# Learning to Bind a Cyanobacterial Four Helix Bundle, One Substitution at a Time

The target is a four helix bundle protein from Cyanobacteriota; the sequence used here may be one domain of it.

Target sequence: MQDFIHSYQELQVYQLAFDSSVEIYQLSQGFPEAEKDLLTRQMLTASRSACASIAAAWGKRRYRRAFVATLSDAQAEAAEMQTWIQIAMACGYLGGEAGQTLFGRYRLIFSALDRLIGDASVWLKPLGEEL

Starting binder, a minibinder of 88 residues: MSSFLKKYVEAMEKAKKKGNPDEVLEKFLLLSLISFKSAAIAFEKVFGVPLTEEKLEEAFEEFMKNYSKSENPLEAFGKALKKVLKKQ

Co-folded model of the target and the binder:
């Protein structure tokens, strides 16, 4: 039984991804206009997709392969964000302290998703396959 | 108790019995990334020391501040926990 987690919104990894995506939006407002349809667009897309994919995966817990595949998508977006953040820092768009904090957050999200995937059987809904 | 919580508590107790404090801390960090409520319950069961969800949240905020500057996330998390537990 899901004793303490009734919604994907209660997952700490979801909350971290959500808060990080909002911070990416706020910080990207200072990026050069030339990046609007390039780096800025990529970062906004990846950060939001990571968050949305965690939520979508939670809804797919009846189906192991779908659950794992959707978590893997979120994990890939978290890895992309680590790359985009490093690029933004190297280009001088993102300050060192803010960049390191966000990089660390996506590294942690990546690690958490890796564990959820590795322990996927624990998270599947028990209906149907328990007996 | 949920099946994932039981699994994590058993794993933490096993690592503690082996005298492997890093493994215990790693499993506790992982559970915290899933649910503060579950992790707080697991901590109390494994160590016999109370830890509220609010205190764990405080520790996590401190951890996140230091993690960005540290190459060792487990060390950063352990330090944050110590700090919060000393305030009890």
């Amino acid at each position: 039984m899901q004793d303490f987690i009734h919604s994907y919104q209660e997952l700490q990894v979801y909350q971290l991804a959500f808060d990080s995506s909002v911070e990416i939006y706020q910080l990207s407002q200072g990026f050069p206009e030339a990046e609007k349809d390039l780096l800025t667009r990529q970062m906004l897309t990846a950060s939001r997709s990571a968050c949305a994919s965690i939520a979508a995966a939670w809804g797919k817990r009846r189906y192991r392969r779908a659950f794992v595949a959707t978590l893997s998508d979120a994990q890939a977006e978290a890895a992309e964000m680590q790359t985009w953040i490093q690029i933004a820092m190297a280009c001088g768009y993102l300050g060192g302290e803010a960049g390191q904090t966000l990089f660390g957050r996506y590294r942690l999200i990546f690690s958490a998703l890796d564990r959820l995937i590795g322990d996927a059987s624990v998270w599947l809904k028990p209906l149907g396959e328990e007996l | 108790m949920s099946s994932f919580l039981k699994k994590y508590v058993e794993a933490m107790e096993k690592a503690k019995k082996k005298g492997n404090p890093d493994e215990v801390l790693e499993k506790f960090l992982l559970l915290s990334l899933i649910s503060f409520k579950s992790a707080a319950i697991a901590f109390e069961k494994v160590f016999g020391v109370p830890l509220t969800e609010e205190k764990l949240e405080e520790a996590f905020e401190e951890f996140m501040k230091n993690y960005s500057k540290s190459e060792n996330p487990l060390e950063a998390f352990g330090k944050a926990l110590k700090k919060v537990l000393k305030k009890q």

Every structure and every outcome described here was computed, and nothing was measured at the bench.

## p.Ser35Asn

The first candidate carries p.Ser35Asn, in the loop between the binder's helices 2 and 3. It comes out plainly ahead of the starting design in the prediction. Ser35 rests against target Ile5 and does little else. Asn35 keeps that contact and adds a hydrogen bond from its side chain to the backbone of target Glu10. A likely reason is that the longer, polar amide can reach a partner that serine leaves unused. Asn35 is carried forward into the parent sequence.

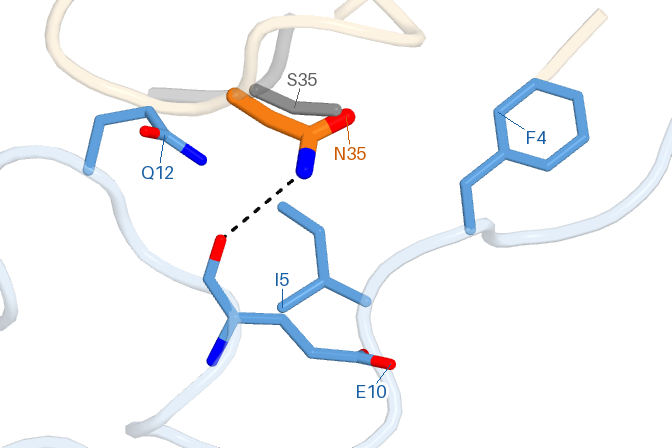
Close-up of p.Ser35Asn, with the old side chain in gray, the new one in orange and target residues Phe4, Ile5, Glu10 and Gln12 in blue. Throughout, dashed lines are the polar contacts of just the one model drawn; the discussion ignores those that don't recur across predictions.

## p.Phe63Leu

The next candidate tests p.Phe63Leu, on helix 4 of the binder. Its predicted affinity is about level with that of the parent sequence, which stays as it was. Phe63 lies against target Leu108, and Leu63 makes only a faint contact there. Elsewhere in the model, binder Phe4 picks up target Asp3, Leu30 picks up Arg115 and Met64 picks up Leu16. These small gains may offset the thinner contact at Leu108, since the smaller side chain is still nonpolar and suits a leucine neighbor.

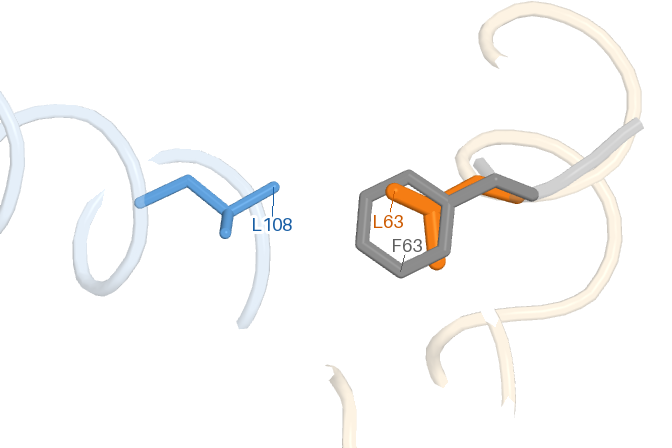
Close-up of p.Phe63Leu, with target residue Leu108.

## p.Asn35Met

Here the loop position changes again, this time by p.Asn35Met. The candidate ranks far lower than the parent sequence and is dropped. Asn35 touches target Ile5 and hydrogen-bonds to the backbone of Glu10. With Met35, the prediction no longer settles on a reliable placement for the binder, so there are no new contacts to compare. Methionine is nonpolar and cannot replace the amide's hydrogen bond, which may be part of the problem. Nonpolar bulk alone does not seem to be what this loop needs.

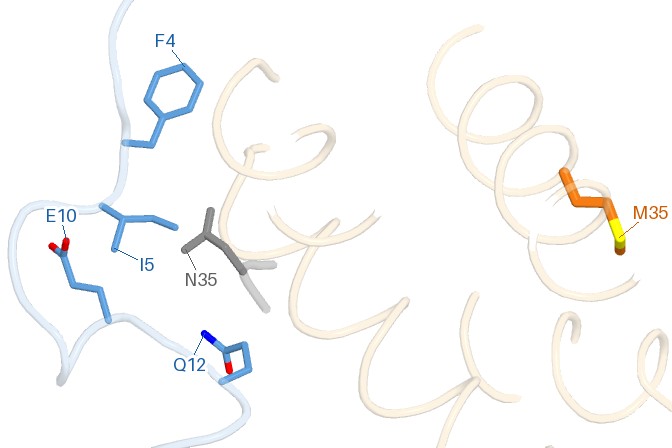
Close-up of p.Asn35Met, laid onto the parent's pose, with target residues Phe4, Ile5, Glu10 and Gln12.

## p.Leu30Arg/p.Ile41Thr

This candidate joins two substitutions, p.Leu30Arg on helix 2 and p.Ile41Thr on helix 3. Together they are predicted to diminish binding severely, and the parent sequence stands. Leu30 sits against target Ser111, while Ile41 covers target Phe4. Neither new residue can be placed with confidence. Arg30 would bring a positive charge close to target Arg115, and Thr41 is smaller and more polar than the isoleucine it replaces. Either change could be harmful, but the pair was tested only together, so the blame cannot be divided.

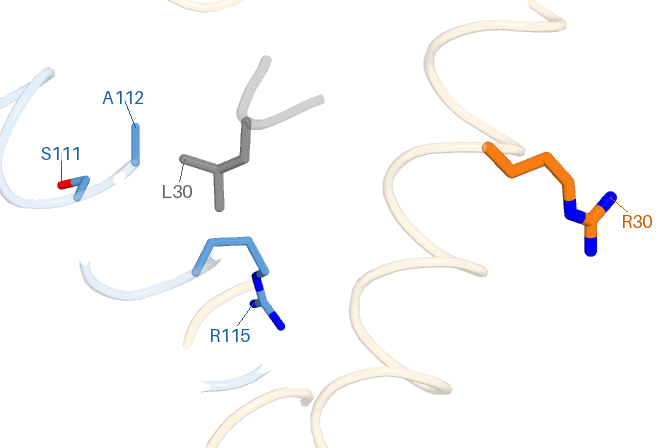
Close-up of p.Leu30Arg, laid onto the parent's pose, with target residues Ser111, Ala112 and Arg115.

## p.Tyr67Arg

On helix 4, p.Tyr67Arg swaps an aromatic side chain for a charged one. The candidate ranks lower than the parent sequence, which is kept. Tyr67 lies over target Gly104 and Leu108, whereas Arg67 finds no lasting contact with the target at all. Charge offers a simple explanation: target Arg105 and Arg107 are close by, and another positive group would be expected to be repelled by them.

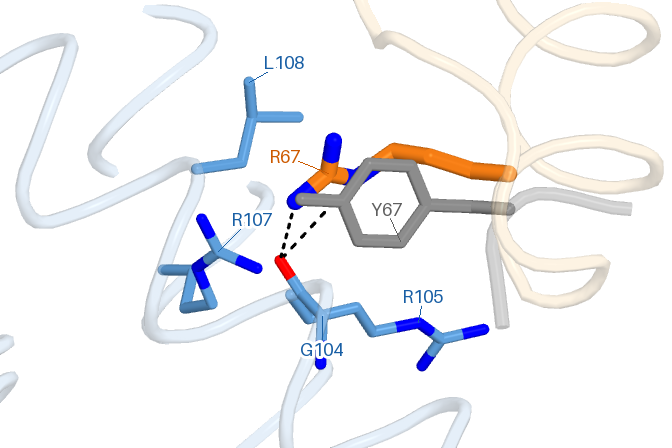
Close-up of p.Tyr67Arg, with target residues Gly104, Arg105, Arg107 and Leu108.

## p.Ser32Gln

The substitution p.Ser32Gln lies on helix 2, at the edge of the interface. Computed binding goes down sharply, and the parent sequence is unchanged. Ser32 has only a passing contact with target Gln12, so little appears to be at stake. Even so, the model with Gln32 gives no dependable arrangement of the two proteins. The contacts do not explain so large a fall. Glutamine is much bulkier than serine, but whether its size is the cause remains open.

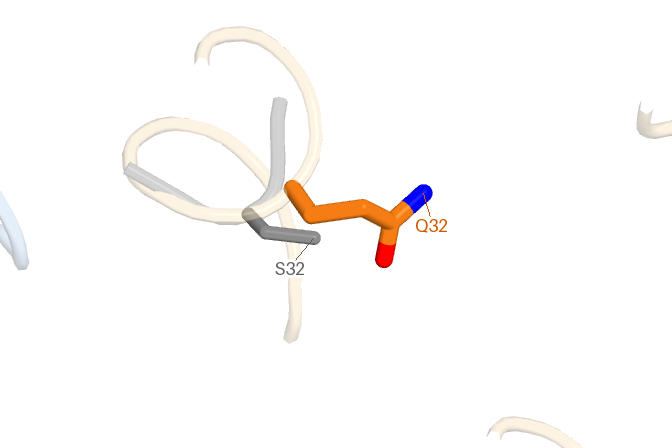
Close-up of p.Ser32Gln, where no target residue is close enough to be drawn.

## p.Leu33Val/p.Met64Asn

Two neighboring parts of the interface change here, through p.Leu33Val on helix 2 and p.Met64Asn on helix 4. The candidate comes out behind the parent sequence in the prediction and is not kept. Leu33 and Val33 both share a backbone-to-backbone hydrogen bond with target Val13 and touch Ala112, but Val33 gives up Leu108 and leans on Val13 instead. Met64 covers target Arg105 and Leu108, while Asn64 only grazes Thr101 and Arg105. Less nonpolar cover over Leu108 is a plausible cause, with the two contributions left unseparated.

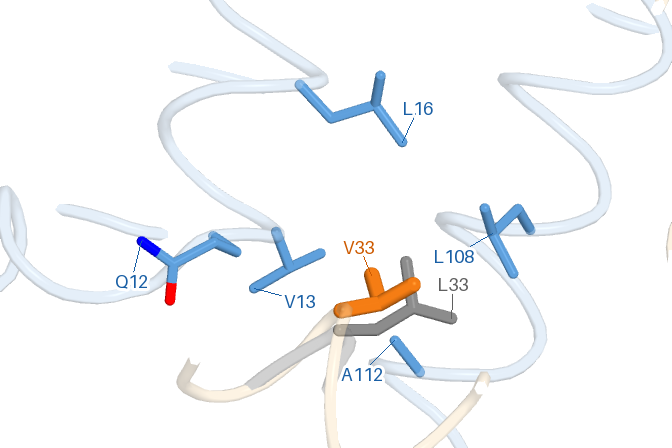
Close-up of p.Leu33Val, with target residues Gln12, Val13, Leu16, Leu108 and Ala112.

## p.Leu33His

Position 33 is now changed alone, by p.Leu33His. Predicted affinity falls, and the parent sequence remains in place. Locally, His33 looks well placed: it still touches target Leu108 and Ala112, and its backbone bonds with both Gln12 and Val13. Other contacts shift. Binder Tyr8 gains Val122 and Trp123 but leaves Arg115, Glu26 forms a salt bridge with Arg115, and Lys7 loses its salt bridge with Asp119. The contacts give a mixed picture, though a polar ring against Leu108 and Ala112 is probably less favorable than leucine.

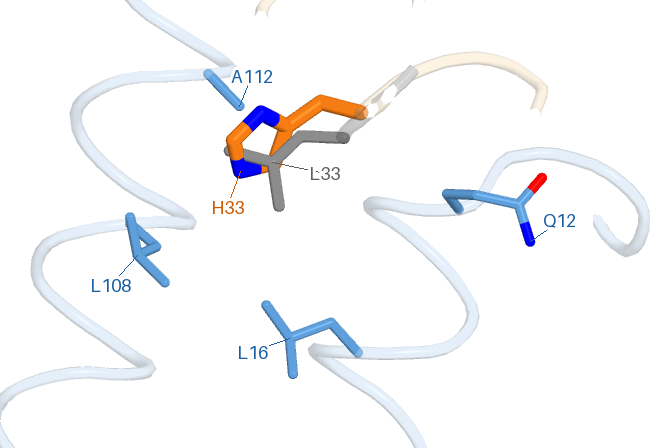
Close-up of p.Leu33His, with target residues Gln12, Leu16, Leu108 and Ala112.

## p.Lys7Arg

On helix 1, p.Lys7Arg exchanges one positively charged residue for another. The prediction puts this candidate level with the parent sequence, so nothing is carried forward. Lys7 forms a salt bridge with target Asp119, and Arg7 forms the same one. The likely lesson is that the positive charge matters more here than the group that bears it.

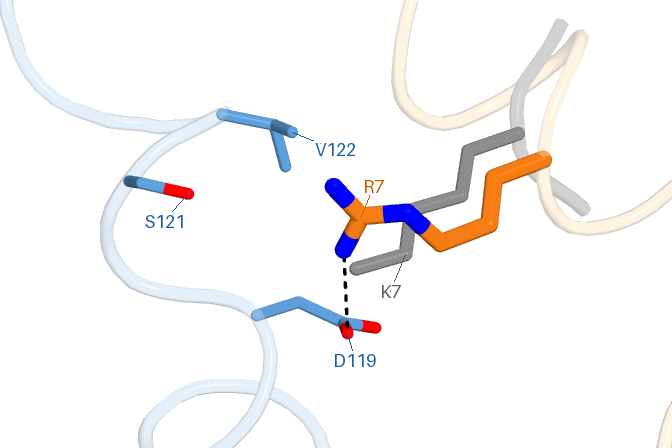
Close-up of p.Lys7Arg, with target residues Asp119, Ser121 and Val122.

## p.Ile34Leu

Near the end of helix 2, p.Ile34Leu trades one nonpolar side chain for another of the same size. Predicted binding is essentially unchanged, and the parent sequence is retained. Both residues lie against target Leu116 and Trp123, and both keep the backbone-to-backbone hydrogen bond with Gln12. Since size and polarity barely change, it makes sense that this patch accepts either shape.

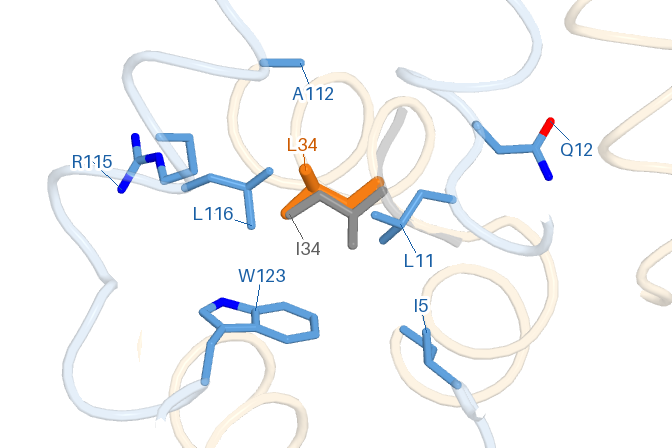
Close-up of p.Ile34Leu, with target residues Ile5, Leu11, Gln12, Ala112, Arg115, Leu116 and Trp123.

## p.Lys45Phe

The substitution p.Lys45Phe falls on helix 3, toward the margin of the interface. It is predicted to diminish binding by a large amount, and the parent sequence carries on. Lys45 has no lasting contact with the target, so no known interaction is being removed. With Phe45, however, the predicted complex loses its defined pose. The contacts offer no explanation. What can be said is that a charged side chain has given way to a large nonpolar one, and the model does not tolerate it.

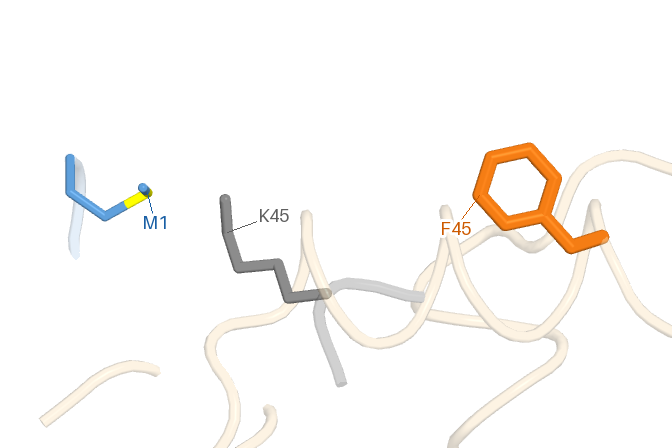
Close-up of p.Lys45Phe, laid onto the parent's pose, with target residue Met1.

## p.Ser32Asp/p.Ser68Pro

Two serines are replaced at once, by p.Ser32Asp on helix 2 and p.Ser68Pro on helix 4. The candidate ranks far below the parent sequence and is set aside. Ser32 only brushes target Gln12, but Ser68 touches Gln100 and Thr101 and hydrogen-bonds to Thr101. Neither replacement has a trustworthy position in the model. Proline fits poorly within a helix, which may well contribute, but Asp32 came along with it and the two effects cannot be told apart.

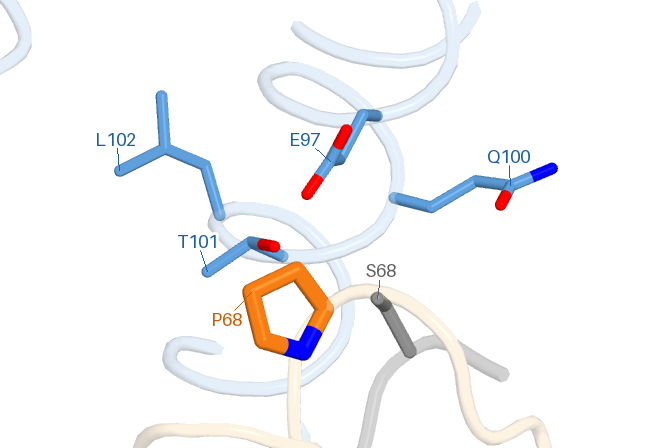
Close-up of p.Ser68Pro, laid onto the parent's pose, with target residues Glu97, Gln100, Thr101 and Leu102.

## p.Lys37Ala

Early in helix 3, p.Lys37Ala cuts a long side chain down to a single methyl group. Computed binding drops steeply, and the parent sequence is left as it was. Lys37 lies along target Phe4. With Ala37, the prediction cannot decide how the binder sits. Alanine is probably too short to cover the phenylalanine as lysine does, although the loss of one such contact seems small beside the size of the effect.

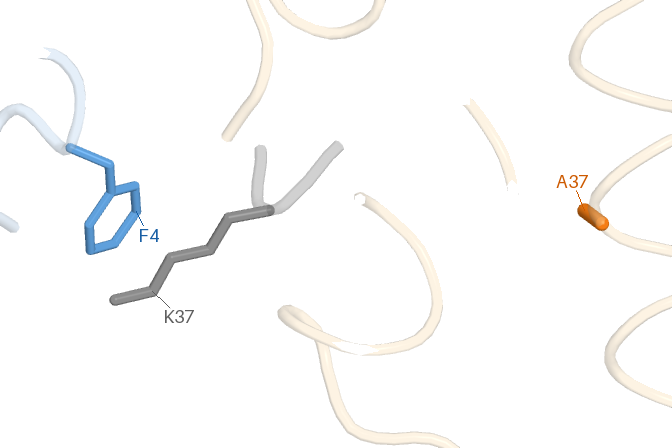
Close-up of p.Lys37Ala, laid onto the parent's pose, with target residue Phe4.

## p.Phe4Tyr/p.Glu71Asp

This candidate pairs p.Phe4Tyr, on helix 1, with p.Glu71Asp, in a loop near the end of helix 4. It ranks plainly higher than the parent sequence, and both substitutions are carried forward. Binder Phe4 touches target Ile5, Val122 and Trp123. Tyr4 keeps Ile5 and Trp123, while Lys7 now reaches Val122 and Leu30 reaches Arg115. Neither Glu71 nor Asp71 holds on to the target. Tyrosine stays aromatic while adding a polar group, which may suit this partly exposed edge, but the pair shares the credit.

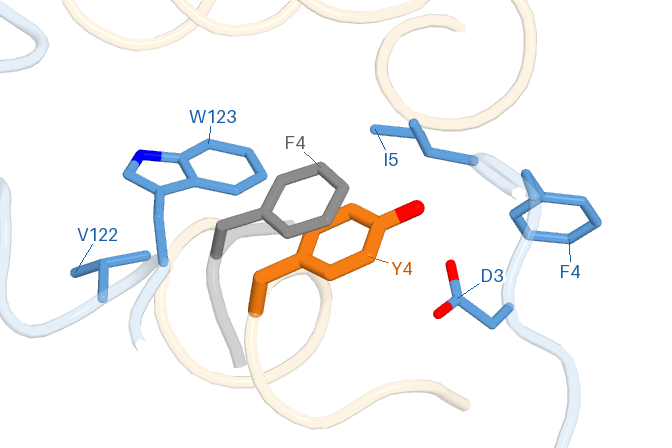
Close-up of p.Phe4Tyr, with target residues Asp3, Phe4, Ile5, Val122 and Trp123.

## p.Leu33Trp

Back on helix 2, p.Leu33Trp puts a very large aromatic side chain at position 33. Predicted affinity falls a long way, and the parent sequence holds. Leu33 sits against target Leu108 and Ala112 while its backbone pairs with Val13. No convincing pose emerges for Trp33. The simplest inference is one of size: tryptophan is nonpolar enough for these neighbors but may be too big for the space beside them.

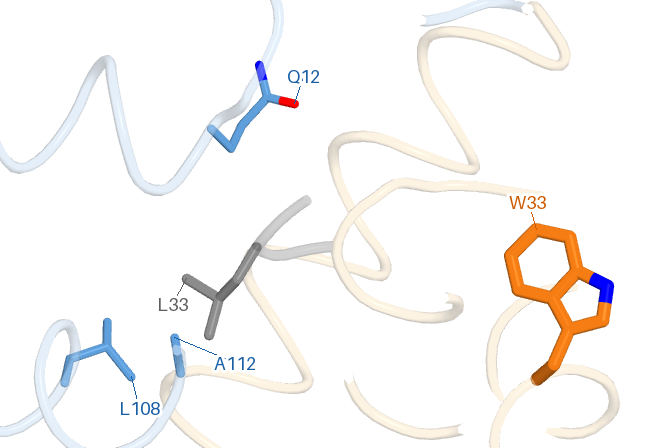
Close-up of p.Leu33Trp, laid onto the parent's pose, with target residues Gln12, Leu108 and Ala112.

## p.Phe36Leu/p.Tyr67Glu

Here p.Phe36Leu, at the start of helix 3, is combined with p.Tyr67Glu on helix 4. The candidate comes out behind in the prediction, and the parent sequence is kept. Leu36 still touches target Gln12, as Phe36 does. Tyr67 covers Gly104, Arg107 and Leu108 and hydrogen-bonds to Arg107; Glu67 keeps Gly104 and forms a salt bridge with Arg107, but leaves Leu108. Ser68 also gains a hydrogen bond to Thr101. The new charge pairing evidently does not make up for what is lost, perhaps nonpolar cover, and the two substitutions remain entangled.

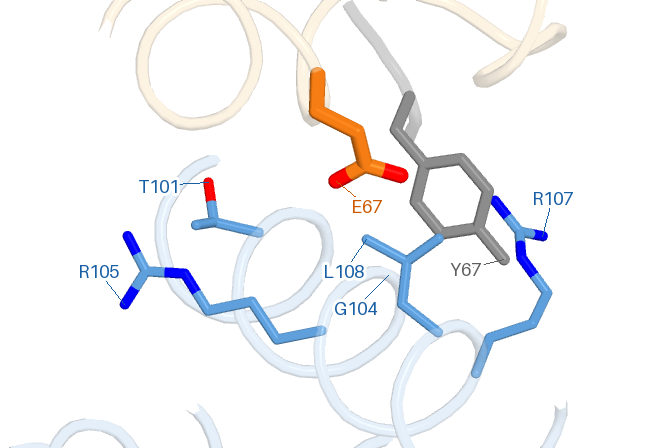
Close-up of p.Tyr67Glu, with target residues Thr101, Gly104, Arg105, Arg107 and Leu108.

## p.Tyr67Leu

Position 67 is tested alone once more, with p.Tyr67Leu. The candidate ranks about equal to the parent sequence, which does not change. Leu67 gives up the hydrogen bond to target Arg107 and only skims Gly104 and Arg105, and Met64 lets go of Arg105. In exchange, the backbone of binder Asp71 forms a hydrogen bond to Arg107. That new bond may help balance the losses, and an uncharged side chain at least avoids the repulsion expected of arginine.

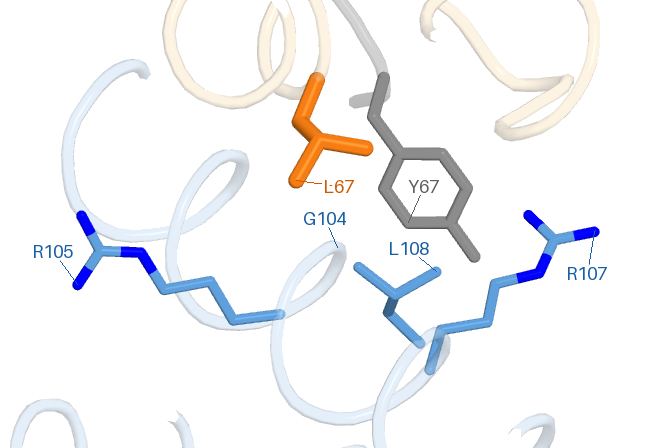
Close-up of p.Tyr67Leu, with target residues Gly104, Arg105, Arg107 and Leu108.

## p.Ile34Pro/p.Ser70Ala

This candidate brings together p.Ile34Pro on helix 2 and p.Ser70Ala in the loop after helix 4. It is predicted to bind far more weakly than the parent sequence, which stays. Ile34 covers target Leu116 and Trp123 and shares a backbone-to-backbone hydrogen bond with Gln12, while Ser70 hardly meets Arg107. The model finds no firm position for either replacement. Proline restricts the backbone and would be expected to disturb that pairing, though Ala70 has not been tested separately.

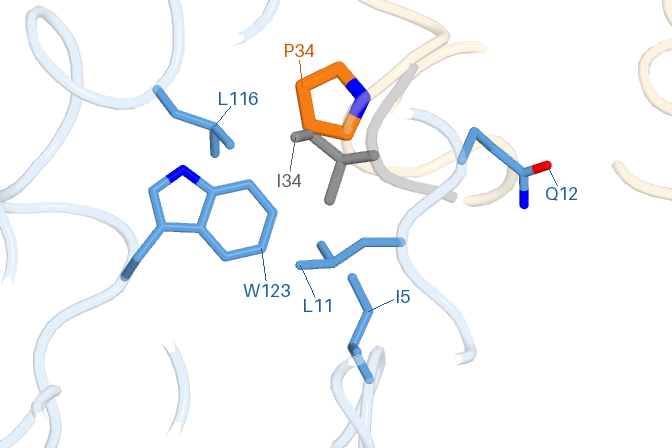
Close-up of p.Ile34Pro, with target residues Ile5, Leu11, Gln12, Leu116 and Trp123.

## p.Leu30Tyr

The last candidate returns to helix 2 with p.Leu30Tyr. It is predicted to boost binding, with a plain gain over the parent sequence, and Tyr30 is kept. Leu30 lies against target Arg115 alone. Tyr30 holds that contact and extends to Ser111 and Ala112. The larger aromatic side chain probably covers more of the target's surface here, and it does so without placing a charge beside Arg115.

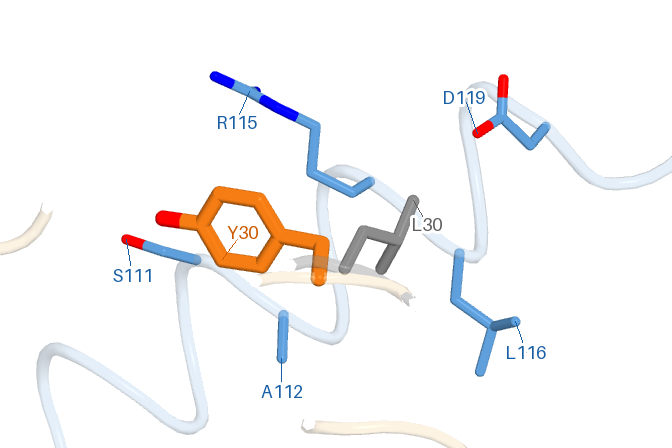
Close-up of p.Leu30Tyr, with target residues Ser111, Ala112, Arg115, Leu116 and Asp119.

## The final design

The overall best candidate is this last one, which combines Tyr4, Tyr30, Asn35 and Asp71 and ranks far higher than the starting design in the prediction.

Final binder sequence: MSSYLKKYVEAMEKAKKKGNPDEVLEKFLYLSLINFKSAAIAFEKVFGVPLTEEKLEEAFEEFMKNYSKSDNPLEAFGKALKKVLKKQ

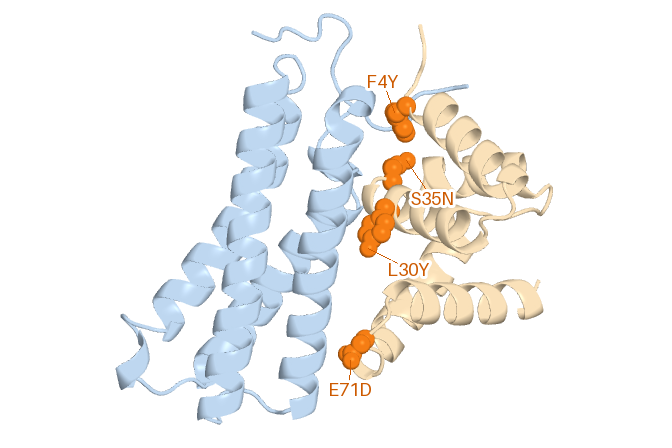
The whole final complex, with the target in pale blue, the binder in pale orange and the side chains that differ from the start shown as orange spheres.

## What this target wants from a binder

The predictions favor a binder whose helix 2 carries the center of the interface. Position 33 wants leucine, set against target Leu108 and Ala112: histidine and tryptophan each do worse alone, and valine does worse alongside Asn64. Position 34 wants a nonpolar side chain facing Leu116 and Trp123, with isoleucine and leucine equally good. Proline there fared badly, though in company with Ala70. Position 30 favors tyrosine over leucine, beside Ser111, Ala112 and Arg115; arginine failed there, but together with Thr41.

Around this center, the needs are more specific. Position 35 favors asparagine, whose side chain can bond to the backbone of Glu10, over serine and especially methionine. Position 37 favors a long lysine over alanine against target Phe4. Position 7 accepts lysine or arginine, either of which can pair with Asp119. Tyrosine at position 4 looks favorable near Ile5 and Trp123, but it arrived with Asp71.

Helix 4 is more forgiving. Position 63 takes phenylalanine or leucine near Leu108, and position 67 takes tyrosine or leucine. Arginine at 67 is best avoided near Arg105 and Arg107, and glutamate brought no gain when paired with Leu36.

Finally, the predictions advise care even where contact is slight. Glutamine at position 32 and phenylalanine at position 45 both cost a great deal, for reasons the contacts do not reveal. A residue that scarcely meets the target is not necessarily free to change.